Designing a minibinder against a bacterial four-helix bundle protein

The site on this bacterial four-helix bundle protein poses a mixed chemical problem. Its helices display large aromatic rings, a stretch of small, mostly nonpolar side chains, and charges of both signs. A binder has to fit that uneven surface while compensating for any polar groups it takes out of water.

Target sequence: MSIREVRDFQDLIIWQRSFQLAEEIYRMTERFPKSEIYGMTSQLRRSAVSIPANIAEGYGRFSQKDYARFIGIALGSCTELETLLLLSVKVGITSASNADKSLTLARECKRMLRAIRFKLHANLQAGRQSSG

Starting minibinder, 83 residues: SSIFEGLSEDELHEVKKKSLKMQFFGLLARVLRKIDAEKSGKNKKKMLFIADQYTKAFFKAVAKGDLDAARKVISDMAKEFFG

Backbone model:
Amino acid sequence: MSIREVRDFQDLIIWQRSFQLAEEIYRMTERFPKSEIYGMTSQLRRSAVSIPANIAEGYGRFSQKDYARFIGIALGSCTELETLLLLSVKVGITSASNADKSLTLARECKRMLRAIRFKLHANLQAGRQSSG
Amino acid sequence: SSIFEGLSEDELHEVKKKSLKMQFFGLLARVLRKIDAEKSGKNKKKMLFIADQYTKAFFKAVAKGDLDAARKVISDMAKEFFG
């Protein structure tokens, strides 16, 4: 089995979830105070769209090492997004109920990205690579 | 033979919608890299706001199933950032 076959299956699922997450962040932040346009709203939206954008960039890469790098960037963005969501609730910019769907999706994306990254790193450590 | 042969209208619509989503986020990755390279903090904020408006418009078009609007958003954003 080629690494591309495994990569395509997992990447489709994670990409669709990351798209859903980004869409939900845009919906959720429409209710944020206008004073946050350049603050929390911008930061949440940037972190959210970076996830599917970097997965898409990595998906087009020929090298497993390059793909692993973009998955790492997406994972970092997902962690930042989760942190910003929790902070937004803590400081009262939004409510826990308003952020619940976003947090659920972010945590799901984070789990999936960690699993993909772990598998990619294990393959690179074992010396395995796509035949090219 | 064409991969579109035998697809229902709904299946074809979903395939086209998925393709546009991939095109948009591929373009957005390039836009975000251009913004990250921008040295002026004020210009970065302006560029992020503009990219944000296109992203919002794209999500709205996709939610309505308006693929023509989604294609126009992609084209307009490409022109805005890359001429």

The structures and the effects on binding are all computed, and none has been tested by experiment. Each trial modifies the baseline, meaning the best design up to that point.

1. F25S is predicted to be helpful. In the binder's first helix, F25 lies against target F19, V49, P52 and A53, and serine trades those contacts for a hydrogen bond to target W15. Binder K18 also gains contact with that tryptophan, while binder K56 loses its salt bridge to target E30. A small polar side chain may let the helix seat more comfortably. F25S is carried forward.

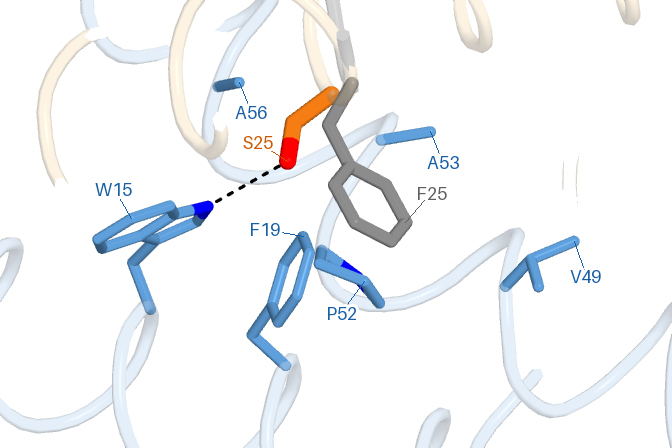
F25S, with the old side chain in gray, the new one in orange, and target residues including W15, F19 and V49 in blue. Dashes in these pictures mark polar contacts in a single prediction; only those that persist from model to model count as bonds in the text.

2. S25R/L28V/R30S ranks far lower. The variant cannot be placed reliably on the target, so its contacts are unknown. In the baseline, S25 bonds to target W15, L28 rests on target V49 and A53, and R30 has no lasting partner. Crowding by arginine at binder position 25 is plausible, but the substitutions cannot be separated.

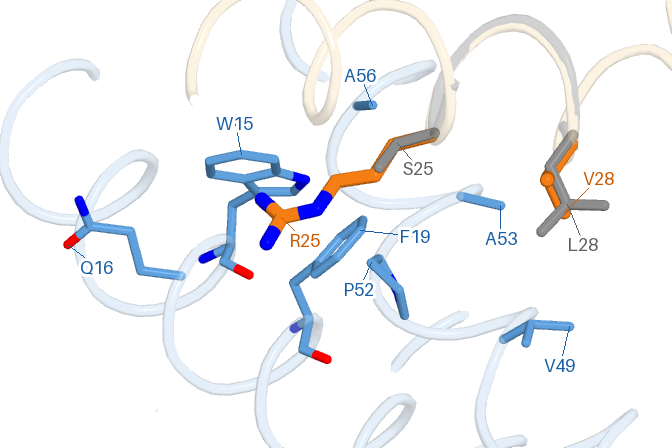
S25R and L28V, overlaid on the baseline pose, near target W15, V49 and A53.

3. With G26A/L32F, the design is predicted to bind better. Binder position 26 goes from grazing target A56 to grazing both A56 and E57, and position 32 exchanges contact with target S50 for R46 and V49. Alanine may steady the first helix, while the ring may cover the valine and the arginine's hydrocarbon stem. Either could account for the gain, and both join the baseline.

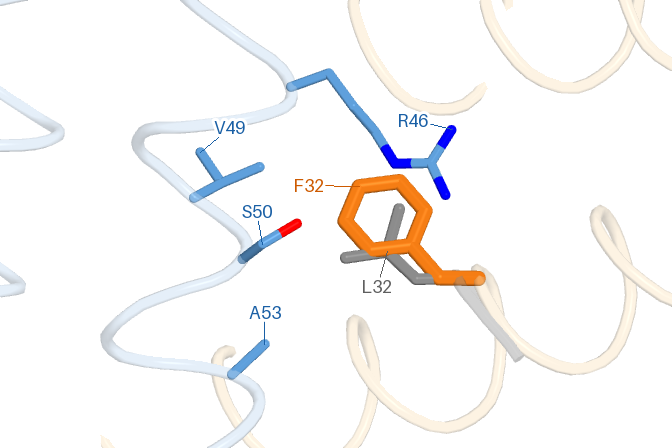
L32F beside target R46, V49, S50 and A53.

4. S25D/L28R is predicted to be very damaging, and no dependable bound arrangement emerges. Charges replace the serine that bonds to target W15 and the leucine that covers target V49. Burying them against this largely nonpolar patch would probably be costly.

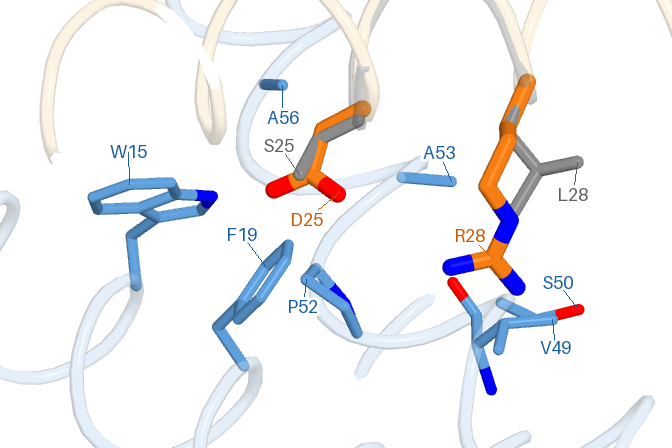
S25D and L28R, superimposed on the baseline pose, with target W15, F19 and V49.

5. K21M/F59L is predicted to destabilize the complex severely. Methionine keeps the lysine's contacts with target W15 and F19. In the binder's second helix, leucine retains target F19, E23 and Y26 but loses A22. These modest changes hardly explain so large a drop, though removing the lysine's charge may contribute.

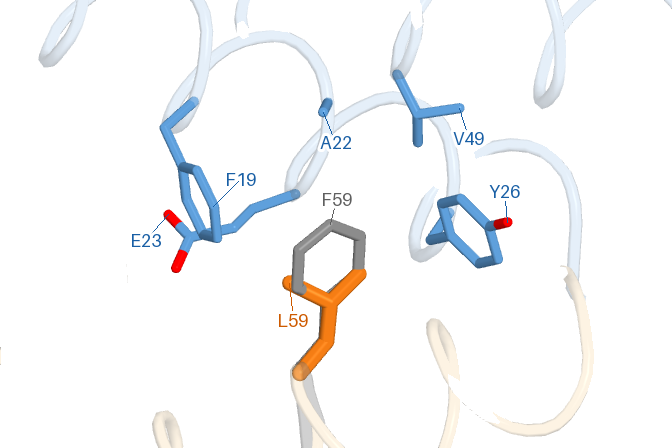
F59L among target F19, A22, E23 and Y26.

6. D36V alone ranks much lower. The aspartate, on the first helix, forms a salt bridge with target R46, whereas valine finds no stable partner. Binder F32 loses its contact with that arginine too, which suggests that the acid both attracts R46 and holds it where the ring can reach it.

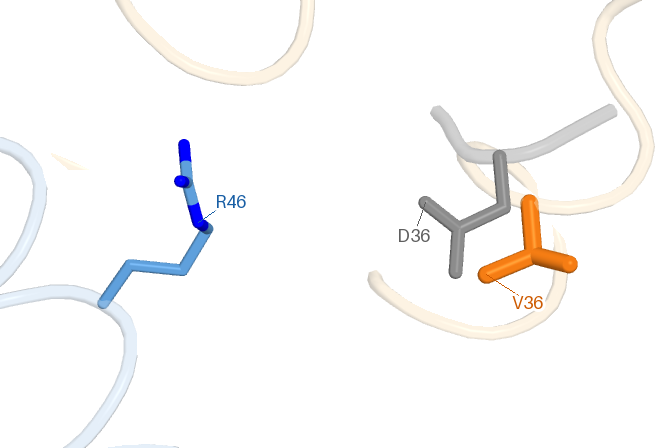
D36V next to target R46.

7. The F32M/K45Q variant is predicted to bind worse. Methionine only brushes target V49, where phenylalanine lies against both R46 and V49. On the second helix, K45Q gives up a faint contact with target Y38. The lost packing seems the likelier cause, although the trial does not isolate it.

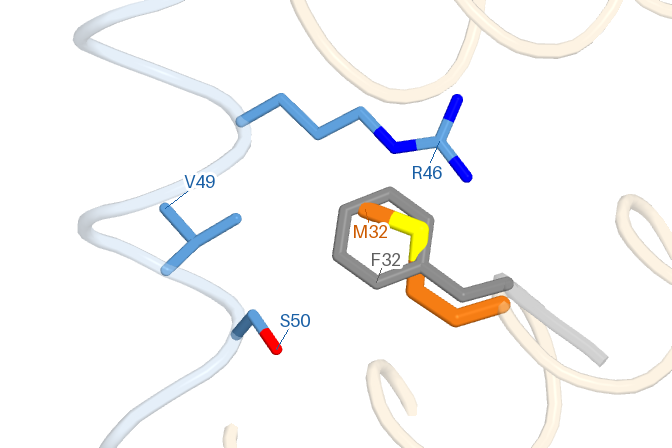
F32M with target R46, V49 and S50.

8. F24Y/A29T/R33K, all in the first helix, is predicted to be very harmful. Tyrosine loses a marginal contact with target F19. Threonine stays against target A53 and adds a hydrogen bond to its backbone, but lysine fails to keep the arginine's salt bridge to target E57. That missing bridge may matter, as may the branched threonine in a space previously filled by alanine.

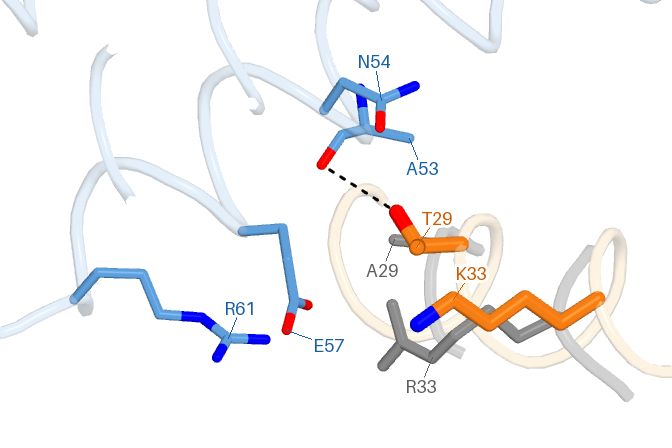
A29T and R33K facing target A53, N54, E57 and R61.

9. K21M/F59W ranks far lower, with no trustworthy model of the bound state. In the baseline, K21 leans on target W15 and F19, and F59 sits among target F19, A22, E23 and Y26. Tryptophan may be too large there, but K21M, shared with trial 5, is also a suspect.

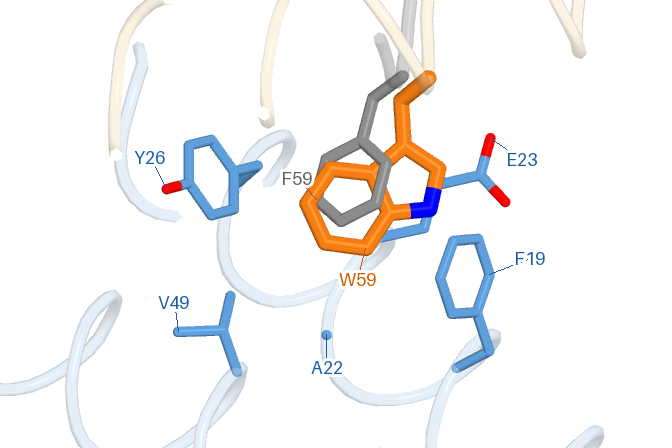
F59W alongside target F19, A22, E23 and Y26.

10. S25G/F32L/D52E is predicted to bind much worse, and its position on the target is uncertain. The substitutions remove the hydroxyl that bonds to target W15, replace the ring over target R46 and V49, and lengthen a second-helix acid that hydrogen-bonds to target Y26 and pairs with target R45. Glycine could loosen the helix, and glutamate could overshoot the aspartate's partners.

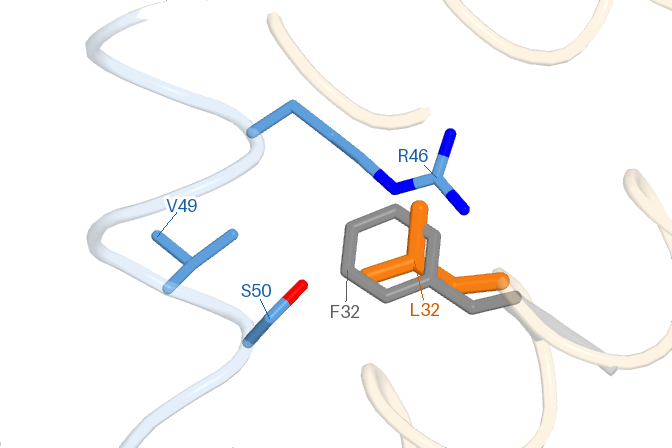
F32L, laid over the baseline pose, near target R46, V49 and S50.

11. L48D/T55V is predicted to stabilize the complex. On the second helix, aspartate converts a nonpolar contact with target R46 into a salt bridge. Valine meets target Y26 as threonine does, but with a methyl in place of the hydroxyl. Each seems a better chemical match for its partner, though their shares of the gain are unknown. Both are kept.

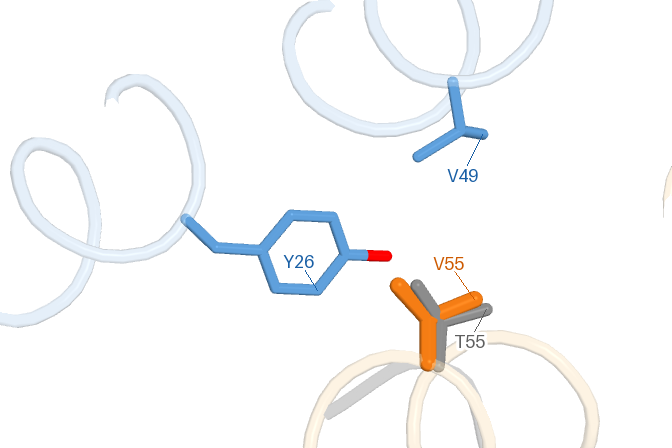
T55V beside target Y26 and V49.

12. R33D/F59E is predicted to be highly damaging and yields no reliable placement. Binder R33, although close to the positive target R61, pairs with target E57, which aspartate would be expected to repel. F59E puts another acid beside target E23 and between the rings of target F19 and Y26. Either mismatch could be responsible.

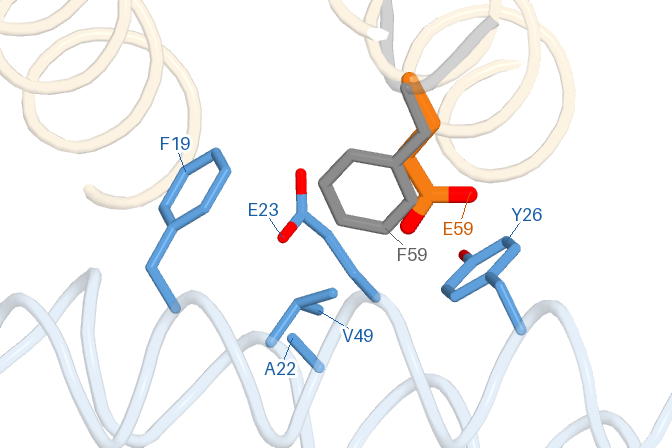
F59E, overlaid on the baseline pose, among target F19, E23 and Y26.

13. F4Y/F32L is predicted to be harmless, ranking about level with the baseline, which stays unchanged. Binder position 4 lies in a loop and has no persistent target contact either way. Leucine keeps target R46 and swaps V49 for S50, so an aromatic ring appears dispensable. This points toward S25G or D52E in trial 10, although the baseline has changed since then.

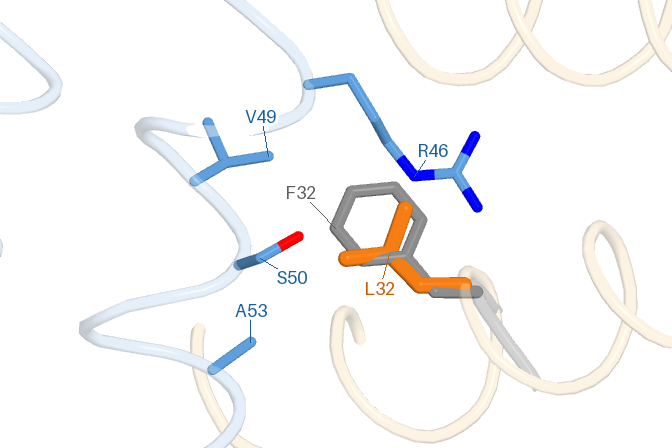
F32L with target R46, V49, S50 and A53.

14. A29I/F32I ranks much lower. Binder I29 reaches target E57 as well as A53, while I32 only skims target R46, S50 and A53, losing the ring's firm contact with R46 and V49. Extra bulk at 29 may hold the helices apart, or isoleucine may branch too near the backbone to pack well at 32.

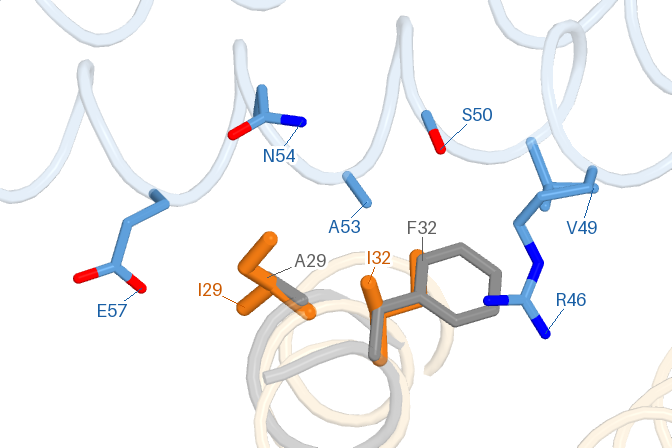
A29I and F32I opposite target R46, V49, A53 and E57.

15. F59I/V62R is predicted to destabilize the complex greatly. Isoleucine keeps target E23 and Y26 but loses F19 and A22. Arginine forms no salt bridge with target E23 and even loses the valine's light touch there. Binder F24 gains contact with target F19, apparently too little to compensate.

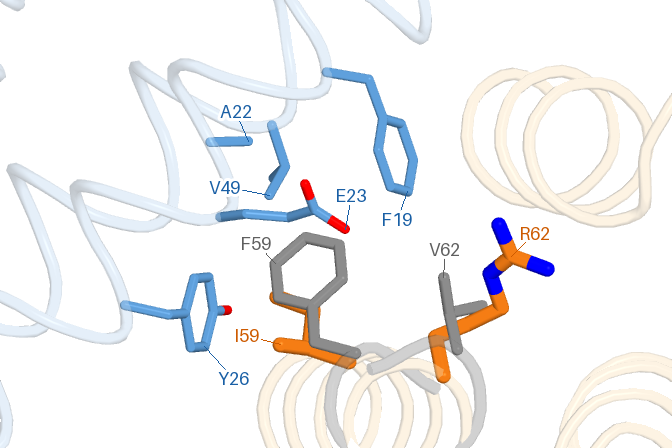
F59I and V62R near target F19, A22, E23 and Y26.

16. K18E/M22F/F59L is predicted to be advantageous and becomes the baseline. In the first helix, glutamate replaces glancing contacts at target W15 and Q16 with a hydrogen bond to Q16. Binder F22 keeps the methionine's contacts with target W15 and A56 and adds target Y59. Binder L59 again holds target F19, E23 and Y26 without A22. Its presence here casts more suspicion on K21M in trial 5, although the other substitutions could be masking a cost of leucine.

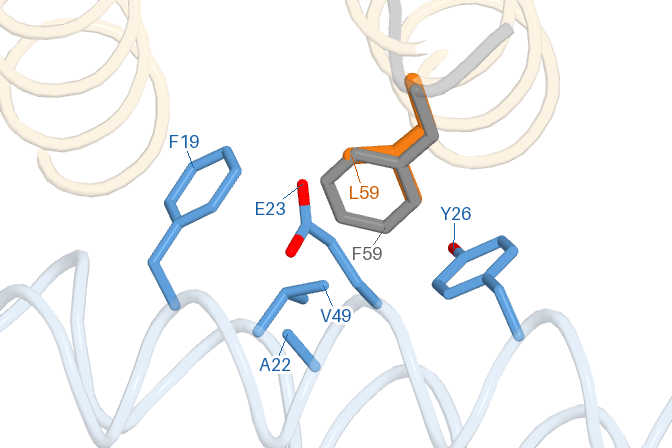
F59L beside target F19, A22, E23 and Y26.

The best design comes from trial 16 and ranks far higher than the start, with a confidently modeled interface. It carries K18E/M22F/F25S/G26A/L32F/L48D/T55V/F59L.

Final sequence: SSIFEGLSEDELHEVKKESLKFQFSALLARVFRKIDAEKSGKNKKKMDFIADQYVKAFLKAVAKGDLDAARKVISDMAKEFFG

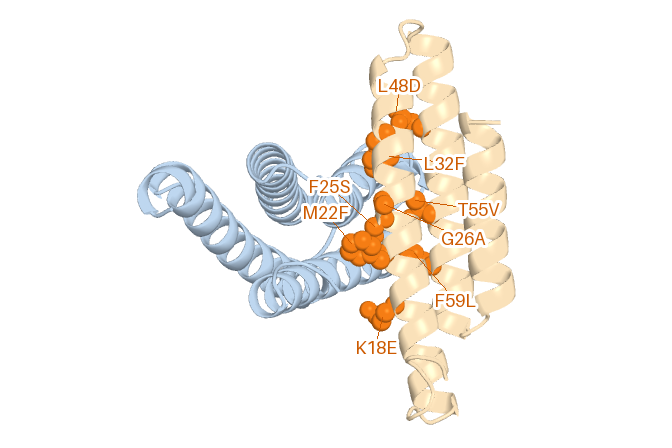
The whole final complex, with the target in pale blue, the binder in pale orange, and side chains that differ from the start as orange spheres.

Against this target, the predictions favor close nonpolar packing supported by well-placed polar partners. On the binder's first helix, that means serine at 25 to bond with target W15, alanine at 29 against target A53, leucine at 28 over target V49, and phenylalanine or leucine at 32. Binder E18 and F22, favored as part of a group, extend the interface to target Q16 and Y59. On the second helix, V55, F58 and leucine or phenylalanine at 59 cover target F19 and Y26.

The favored charges complement the target's: binder D36 and D48 pair with target R46, D52 with target R45, R33 with target E57 and, in the final model, K21 with target E23. The evidence is cleanest for binder S25 and D36, since each position was changed alone.

The predictions argue against losing the acid at binder position 36 or restoring the ring at 25. Less certainly, because these changes came in combinations, they also disfavor charges at 25, 28 or 59, branched residues at 29, methionine or isoleucine at 32, isoleucine or tryptophan at 59, and replacing binder K21 or R33.